Designing a minibinder against a response regulatory domain

The surface covered by the binder consisted mainly of one target helix and the loop after it. Exposed hydrophobic side chains clustered at the start of the helix, while acidic ones ran along it and into the loop. The target was a response regulatory domain-containing protein from Hyphomicrobiales, and the sequence used may be one domain of it.

Target sequence: MADIRVLIVEDDPFIAMDIESAVADQLGDDVELIVVGSVAEARRMTAKQLACALLDIDVVGGKTFDVASALQEIGTPFAFVSGSAPQEVPAALRNVRFLRKPFSTREVAAFVKSAVGALNLKAMPG

The starting design was a helical minibinder of 87 residues: SVQDIIDALIEVLSERAEEDEKIRRFIEQLEKYKNSRPPRLQKVKLLIRLVELMMEDFPEAKEFYEFLKFLYEQLKREKERERRRRQ

The predicted pose of the binder on its target:
């Protein structure tokens, strides 16, 4: 069975752990959680096959918009998780799910449930 | 048990909670884990990461870290046995 792999980009370890806990509660033991705190690390992780990603906008190394654009090009679902206002998101990325800090565990769970559901539809033979 | 470890950590840290905002944040995270319903393996994995962070400021957490790593390996072996039984 293929493992579900989720990327979390967040440089505050307590916020990262909140996101990790919410994802694990929703997806169970078979999820692989990749947690990184910088733009450079996040860019390297976009080469992996990911079920979804949760991206803080401002992390070590700058803003994650280029990471988000790379994920969008390959069709990987993602959401921003940020204290920044959604208006700061570039126009090309404005249709992306946005979770404003402080976020609820339900918001994270809803996003990952939706993203995994979409992945299952893509994996079905046509 | 994982619950006993969480309770012990909270008790140890509570003696110092009024002195240190970072300790209060650790206790808050431990309470969230205690009240959450993560699967056993992921819960231990998340707790190990939390205790690693604690060790930077609180070396007395090292014994908890070592025990959690031992427990993680036990749970990982148990999960592997369950997969084989179902296959």
């Amino acid at each position: 069975m293929a493992d579900i792999r989720v990327l979390i980009v967040e440089d505050d370890p307590f916020i990262a752990m909140d996101i990790e806990s919410a994802v694990a509660d929703q997806l169970g033991d078979d999820v692989e959680l990749i947690v990184v705190g910088s733009v450079a690390e996040a860019r390297r992780m976009t080469a992996k096959q990911l079920a979804c990603a949760l991206l803080d906008i401002d992390v070590v190394g700058g803003k994650t918009f280029d990471v988000a654009s790379a994920l969008q090009e390959i069709g990987t679902p993602f959401a921003f998780v940020s204290g920044s206002a959604p208006q700061e998101v570039p126009a090309a990325l404005r249709n992306v799910r946005f979770l404003r800090k402080p976020f609820s565990t339900r918001e994270v769970a809803a996003f990952v449930k939706s993203a995994v559901g979409a992945l299952n539809l893509k994996a079905m033979p046509g | 048990s994982v619950q006993d470890i969480i309770d012990a950590l909270i008790e140890v840290l509570s003696e110092r909670a009024e002195e240190d905002e970072k300790i209060r944040r650790f206790i808050e995270q431990l309470e969230k884990y205690k009240n959450s319903r993560p699967p056993r393996l992921q819960k231990v994995k998340l707790l190990i990461r939390l205790v690693e962070l604690m060790m930077e400021d609180f070396p007395e957490a090292k014994e908890f870290y070592e025990f959690l790593k031992f427990l993680y390996e036990q749970l990982k072996r148990e999960k592997e046995r369950e997969r084989r039984r179902r296959q």

Its second and third helices lay against the target helix, around the target's Phe14, Met17, Asp18 and Glu20. The start of its third helix and part of its fourth met the target loop at Asp29 and Asp30. Every structure and binding outcome here was predicted by computation, and none was measured. Each variant was made from the best design so far, called the template.

1. K45R replaced a lysine in the binder's third helix that had no lasting contact with the target. Computed binding was essentially unchanged. Arg45 only grazed the target's Leu33, so the swap appeared to preserve the charge without adding a useful interaction. The starting design remained the template.

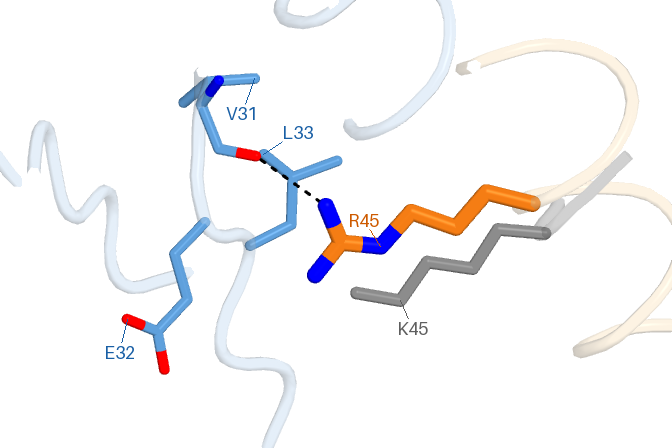
The K45R site is shown with the old side chain in gray, the new one in orange, and target residues Val31, Glu32 and Leu33 in blue. The close-ups each come from a single predicted structure, whose polar contacts are dashed; some don't hold up in repeat predictions, and the text doesn't count them.

2. D7A removed a carboxylate from the binder's first helix, where Asp7 did not engage the target. The variant was level with the template by the score and was not adopted. Ala7 made no steady contact either, which suggested that the position mattered little to the interface.

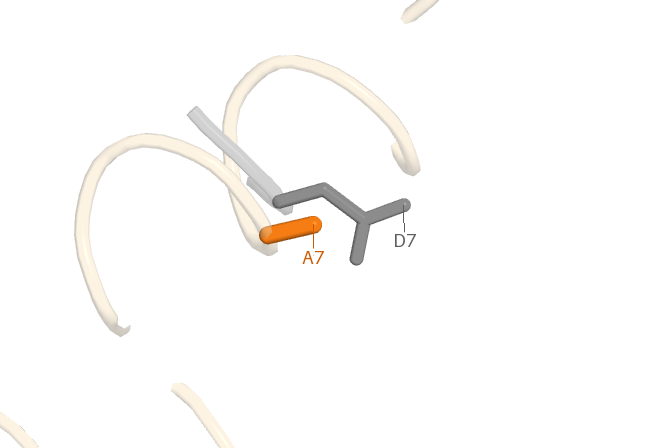
The D7A site is shown, with no target residue near enough to draw.

3. R40E and Q42N altered the start of the binder's third helix. Arg40 had brushed the target's Asp29, while Gln42 had rested against target Ala24 and Asp29 and hydrogen-bonded to the backbone of Asp29 and Val31. The variant underperformed in silico and was dropped. It could not be placed reliably on the target, so its contacts were unknown. Asparagine may have been too short to reach the target backbone, and glutamate may have been repelled by the acidic loop, but the two effects were not separated.

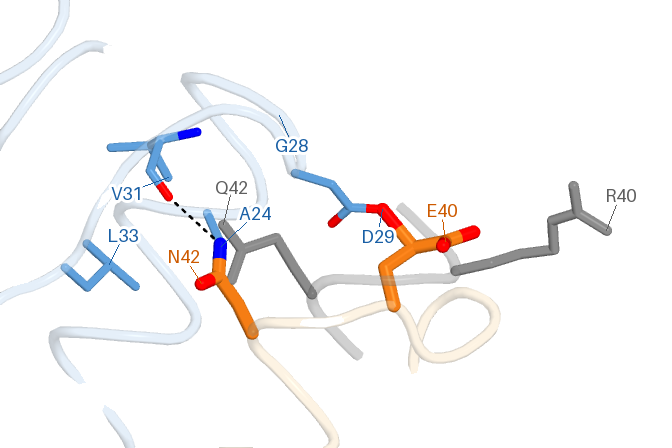
Q42N and R40E are shown with target residues Ala24, Gly28, Asp29, Val31 and Leu33.

4. R25E, L50H and K79R changed the binder's second, third and fourth helices, respectively. Arg25 had formed a salt bridge with target Asp12 and leaned on Phe14, Leu50 had lain against target Met17, and Lys79 had touched target Asp29 and paired with Asp30. Computed binding went down sharply, and the template stood. No dependable binding arrangement emerged. Reversing the charge opposite Asp12 and putting a polar ring against methionine were both plausible causes, although no single mutation could be blamed.

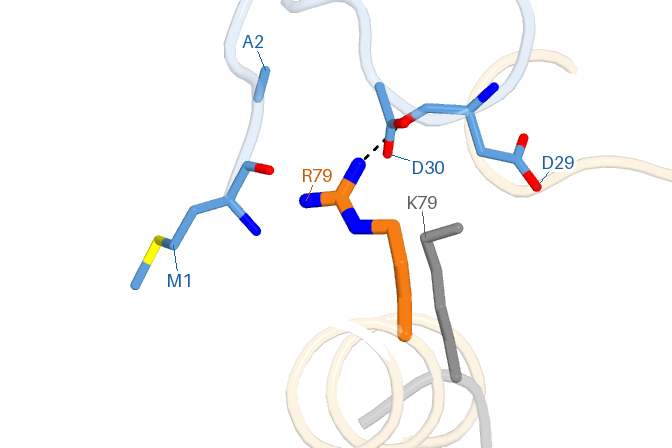
K79R is shown with target residues Met1, Ala2, Asp29 and Asp30.

5. D7A and K45R were combined with K79H. Of the three old binder residues, only Lys79 had steadily engaged the target, through its contact with Asp29 and its salt bridge to Asp30. This variant outperformed the template in silico and replaced it, carrying all three mutations forward. His79 still lay against Asp29 and now hydrogen-bonded to Asp30, while Ala7 stayed out of contact. Arg45 formed a salt bridge with target Glu20, and the binder's Gln42 gained a hydrogen bond to the backbone of target Gly28. Since D7A and K45R had each been neutral alone, the gain probably came from His79 or from the combination, in which Arg45 found a partner it had lacked before.

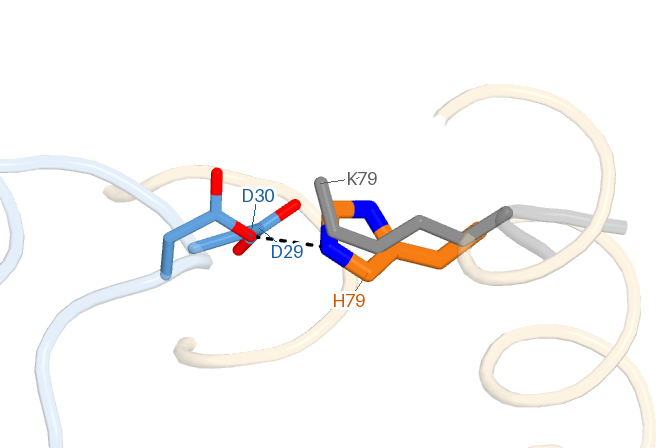
K79H is shown beside the target's Asp29 and Asp30.

6. Q29M replaced a glutamine in the binder's second helix that had hydrogen-bonded to target Asp18. Computed binding held about steady, and the template kept Gln29. Met29 nestled against the target's Phe14, Met17 and Asp18, and the binder's Arg83 gained close contact with target Asp30. The extra packing may have roughly offset the lost hydrogen bond.

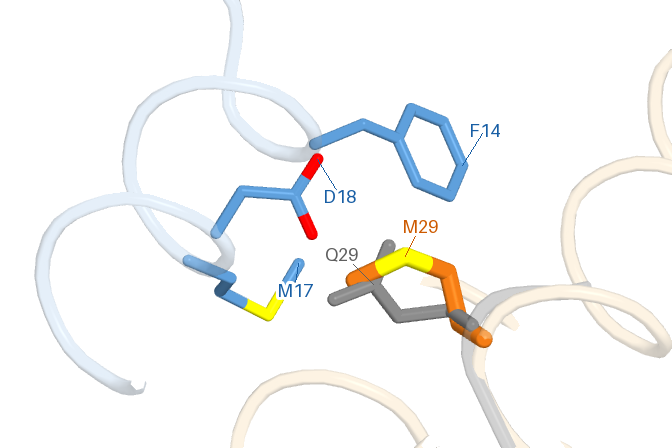
Q29M is shown with target residues Phe14, Met17 and Asp18.

7. F26A removed an aromatic ring from the binder's second helix, where Phe26 had rested on the target's Phe14. The variant was superior by the score and became the template. Ala26 still touched Phe14, and new packing appeared between binder Lys22 and target Phe14, binder Gln29 and target Met17, and binder Arg49 and target Glu20. The bulky ring had probably kept the surfaces from settling together. A smaller side chain can improve a fit by letting its neighbors reach the target.

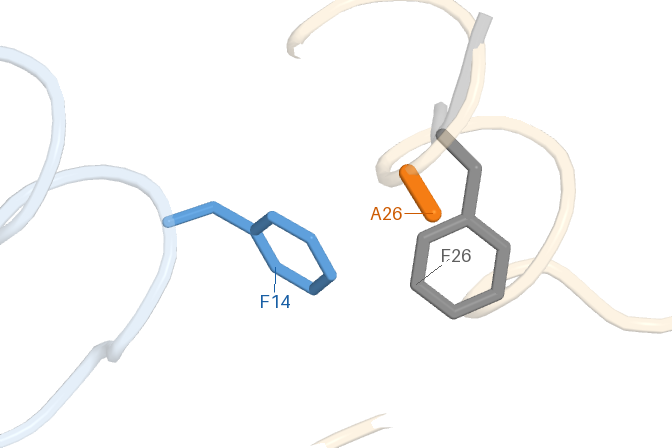
F26A is shown beside the target's Phe14.

8. P38Y, R45D and R49D changed the binder's third helix and the loop before it. Pro38 had lightly touched target Asp25. Both arginines had formed salt bridges with target Glu20, and Arg45 had also lain against target Leu33. The variant was far inferior by the score and was discarded. The prediction gave no trustworthy placement on the target. Two carboxylates facing Glu20 would be expected to turn attraction into repulsion, though the exchange of the loop proline for tyrosine may also have contributed.

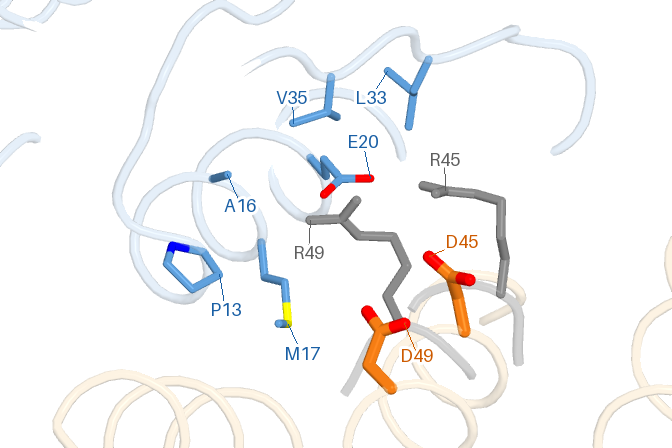
R49D and R45D are shown with the variant overlaid on the template's pose, near target residues including Met17, Glu20, Leu33 and Val35.

9. K32L and L53F changed the binder's second and third helices. Lys32 had made a salt bridge with target Asp18, and Leu53 had sat against target Pro13 and Phe14. Computed binding went down, so neither mutation was kept. Leu32 scarcely reached Asp18, Phe53 retained the partners of the old leucine, and the binder's Gln29 lost its contact with target Met17. The missing salt bridge was the most evident explanation, but crowding by the larger ring could not be excluded.

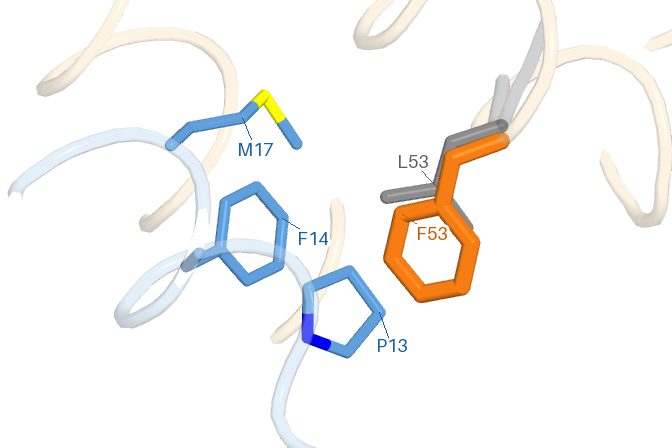
L53F is shown with target residues Pro13, Phe14 and Met17.

10. P38K and P39R replaced adjacent prolines in the loop between the binder's second and third helices. Pro38 had skimmed target Asp25, and Pro39 had fitted against target Gly28 and Asp29. The pair underperformed in silico, leaving the template as it was. Yet Lys38 paired with Asp25 and hydrogen-bonded to target Ser21, Arg39 paired with Asp29, and the binder's Gln29 and Gln42 gained contacts along the target helix. Against this, the binder's Leu41 and Gln42 lost their backbone hydrogen bonds to target Asp29, and Gln42 lost its bond to Gly28. The rigid prolines may have positioned the start of the third helix, a role that new salt bridges apparently could not make up for.

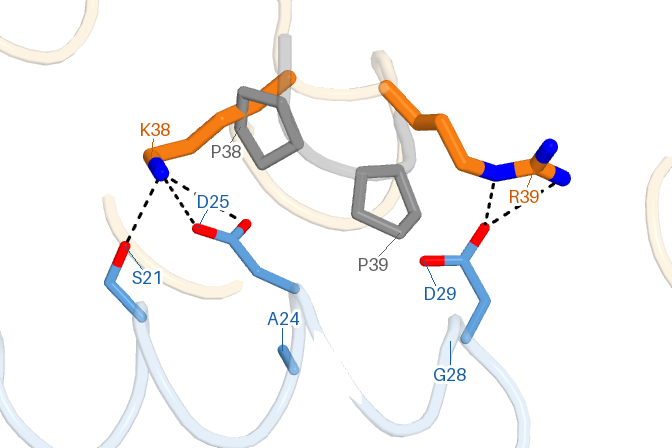
P39R and P38K are shown with target residues Ser21, Ala24, Asp25, Gly28 and Asp29.

11. K32H and P39A replaced the binder lysine that paired with target Asp18 and the proline that met target Gly28 and Asp29. By the score the variant was inferior, and it was set aside. His32 hydrogen-bonded to target Ser21 instead of pairing with Asp18, while Ala39 kept the proline's partners. The binder's Arg86 gained a salt bridge to target Asp30, but its Gln29 came away from target Met17. As in variant 9, the decline accompanied loss of the Asp18 salt bridge, although a more flexible loop could also have been responsible.

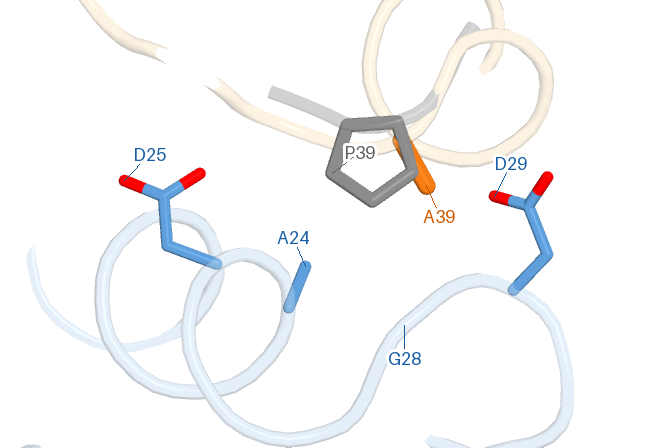
P39A is shown with target residues Ala24, Asp25, Gly28 and Asp29.

12. K22Y and R25K altered two residues of the binder's second helix that had both touched target Phe14, with Arg25 also bridging to target Asp12. Computed binding fell, and the template was retained. Tyr22 and Lys25 both stayed against Phe14, but the salt bridge was gone. Lysine has the charge of arginine without its reach or its broad hydrogen-bonding group, which may explain the loss. The effect of the tyrosine was not isolated.

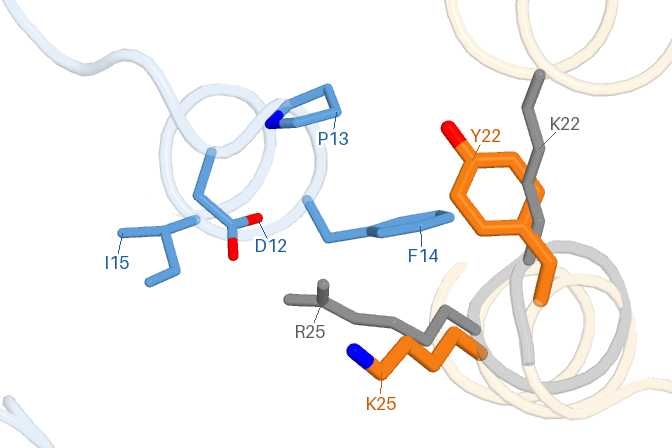
R25K and K22Y are shown with target residues Asp12, Pro13, Phe14 and Ile15.

13. I23V shortened a side chain in the binder's second helix, and N35G removed one from the following loop. Neither old residue had been in steady contact with the target. The variant outperformed the template in silico, and both mutations were carried forward. Val23 and Gly35 also stayed off the target, but the binder's Arg37 now lay against target Asp25 and formed a salt bridge with it. Glycine may have let the loop take a shape that presented Arg37, or valine may have adjusted the packing within the binder. Either way, the benefit appeared to be indirect.

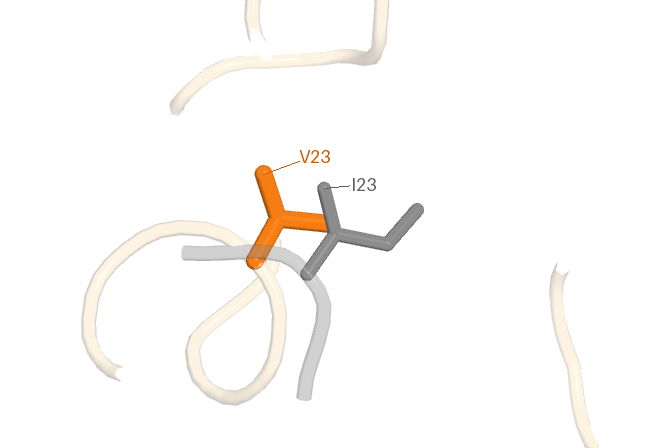
The I23V site is shown, with no target residue close enough to appear.

14. A8S and E11R in the binder's first helix were joined by F64L in its fourth, all at positions without persistent target contacts. The variant performed about the same in silico and did not replace the template. None of the new residues engaged the target. The binder's Arg49 lost its packing against target Val35, with no evident net cost.

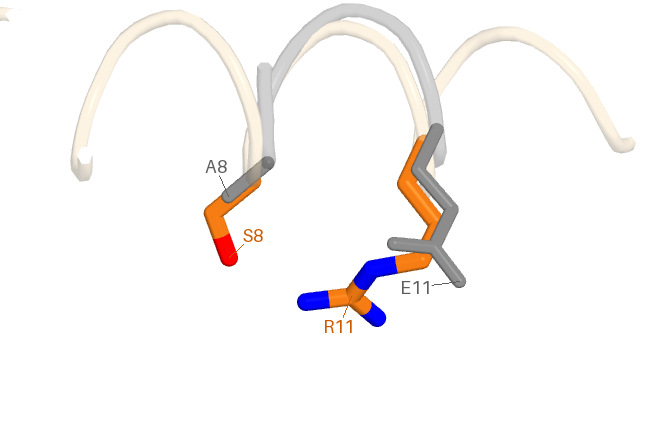
A8S and E11R are shown, with no target residue within drawing range.

15. Y33L replaced a tyrosine in the binder's second helix that had made only glancing contact with target Met17 and Ser21. The variant was comparable by the score, so Tyr33 stayed. Leu33 had no steady partner on the target. The binder's Gln29 gained a hydrogen bond to the backbone of target Phe14, and its Pro38 settled against target Ala24 and Asp25. Meanwhile, binder Pro39 left Ala24, and binder Leu41 lost its backbone bond to target Asp29. These shifts seemed to cancel out.

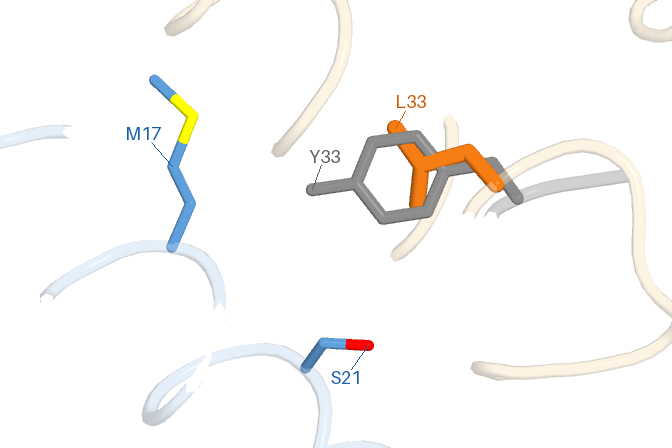
Y33L is shown beside the target's Met17 and Ser21.

16. Q29N, P38L and M54A changed the binder's second helix, the following loop and the third helix. Gln29 had touched target Met17 and hydrogen-bonded to Asp18. Pro38 had been at the edge of contact with target Ser21, Ala24 and Asp25, as had Met54 with target Phe14. Computed binding dropped steeply, and the mutations were rejected. With no reliable model of this complex, contacts could not explain the result. A shorter amide, a less constrained loop and lost hydrophobic bulk were all possible causes.

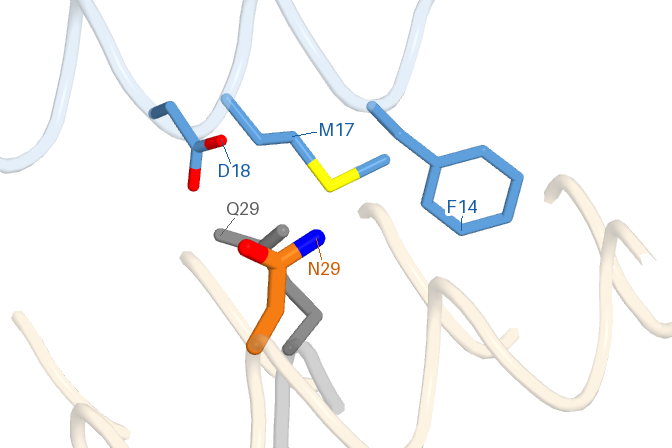
Q29N is shown near target residues Phe14, Met17 and Asp18, with the variant overlaid on the template's pose.

The best design overall was variant 13, which carried D7A, I23V, F26A, N35G, K45R and K79H. It far outperformed the starting design in silico, and its interface was predicted with confidence.

Final sequence: SVQDIIAALIEVLSERAEEDEKVRRAIEQLEKYKGSRPPRLQKVRLLIRLVELMMEDFPEAKEFYEFLKFLYEQLKREHERERRRRQ

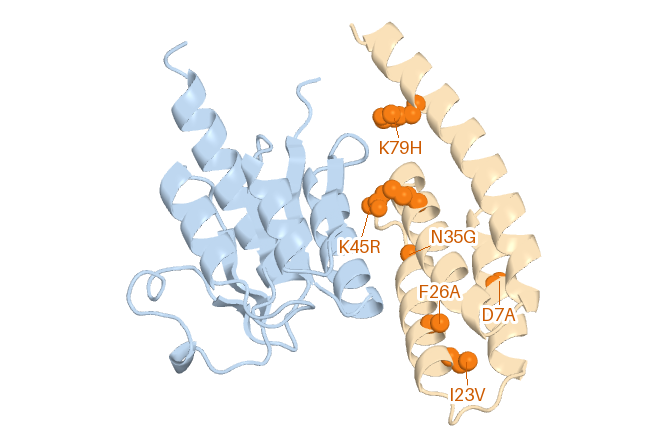
The whole final complex is shown with the target in pale blue, the binder in pale orange, and the side chains that differ from the start as orange spheres.

At the hydrophobic end of the site, the predictions favored a close fit around the target's Pro13, Phe14 and Met17. The binder covered these with Leu46, Leu50 and Leu53 and with the long side chains of Lys22 and Arg25. Alanine was preferred to phenylalanine at binder position 26, the only gain traced to a single mutation. Position 29 accepted either glutamine or methionine.

Along the acidic stretch, the predictions favored positive side chains that reached their partners: binder Arg25 for target Asp12, Lys32 for Asp18, Arg45 and Arg49 for Glu20, Arg37 for Asp25, and Arg83 for Asp30, which also took a hydrogen bond from His79. At the target loop they favored the binder's Gln42 bonding to the backbone, with Pro38 and Pro39 just ahead of it and Gly35 earlier in the same binder loop.

Most of these preferences were inferred from mutations made together, as were the warnings. The predictions argued against acidic residues facing the target's carboxylates, against shortening or neutralizing the side chains that made its polar contacts, and against replacing the binder's loop prolines, even when doing so added salt bridges.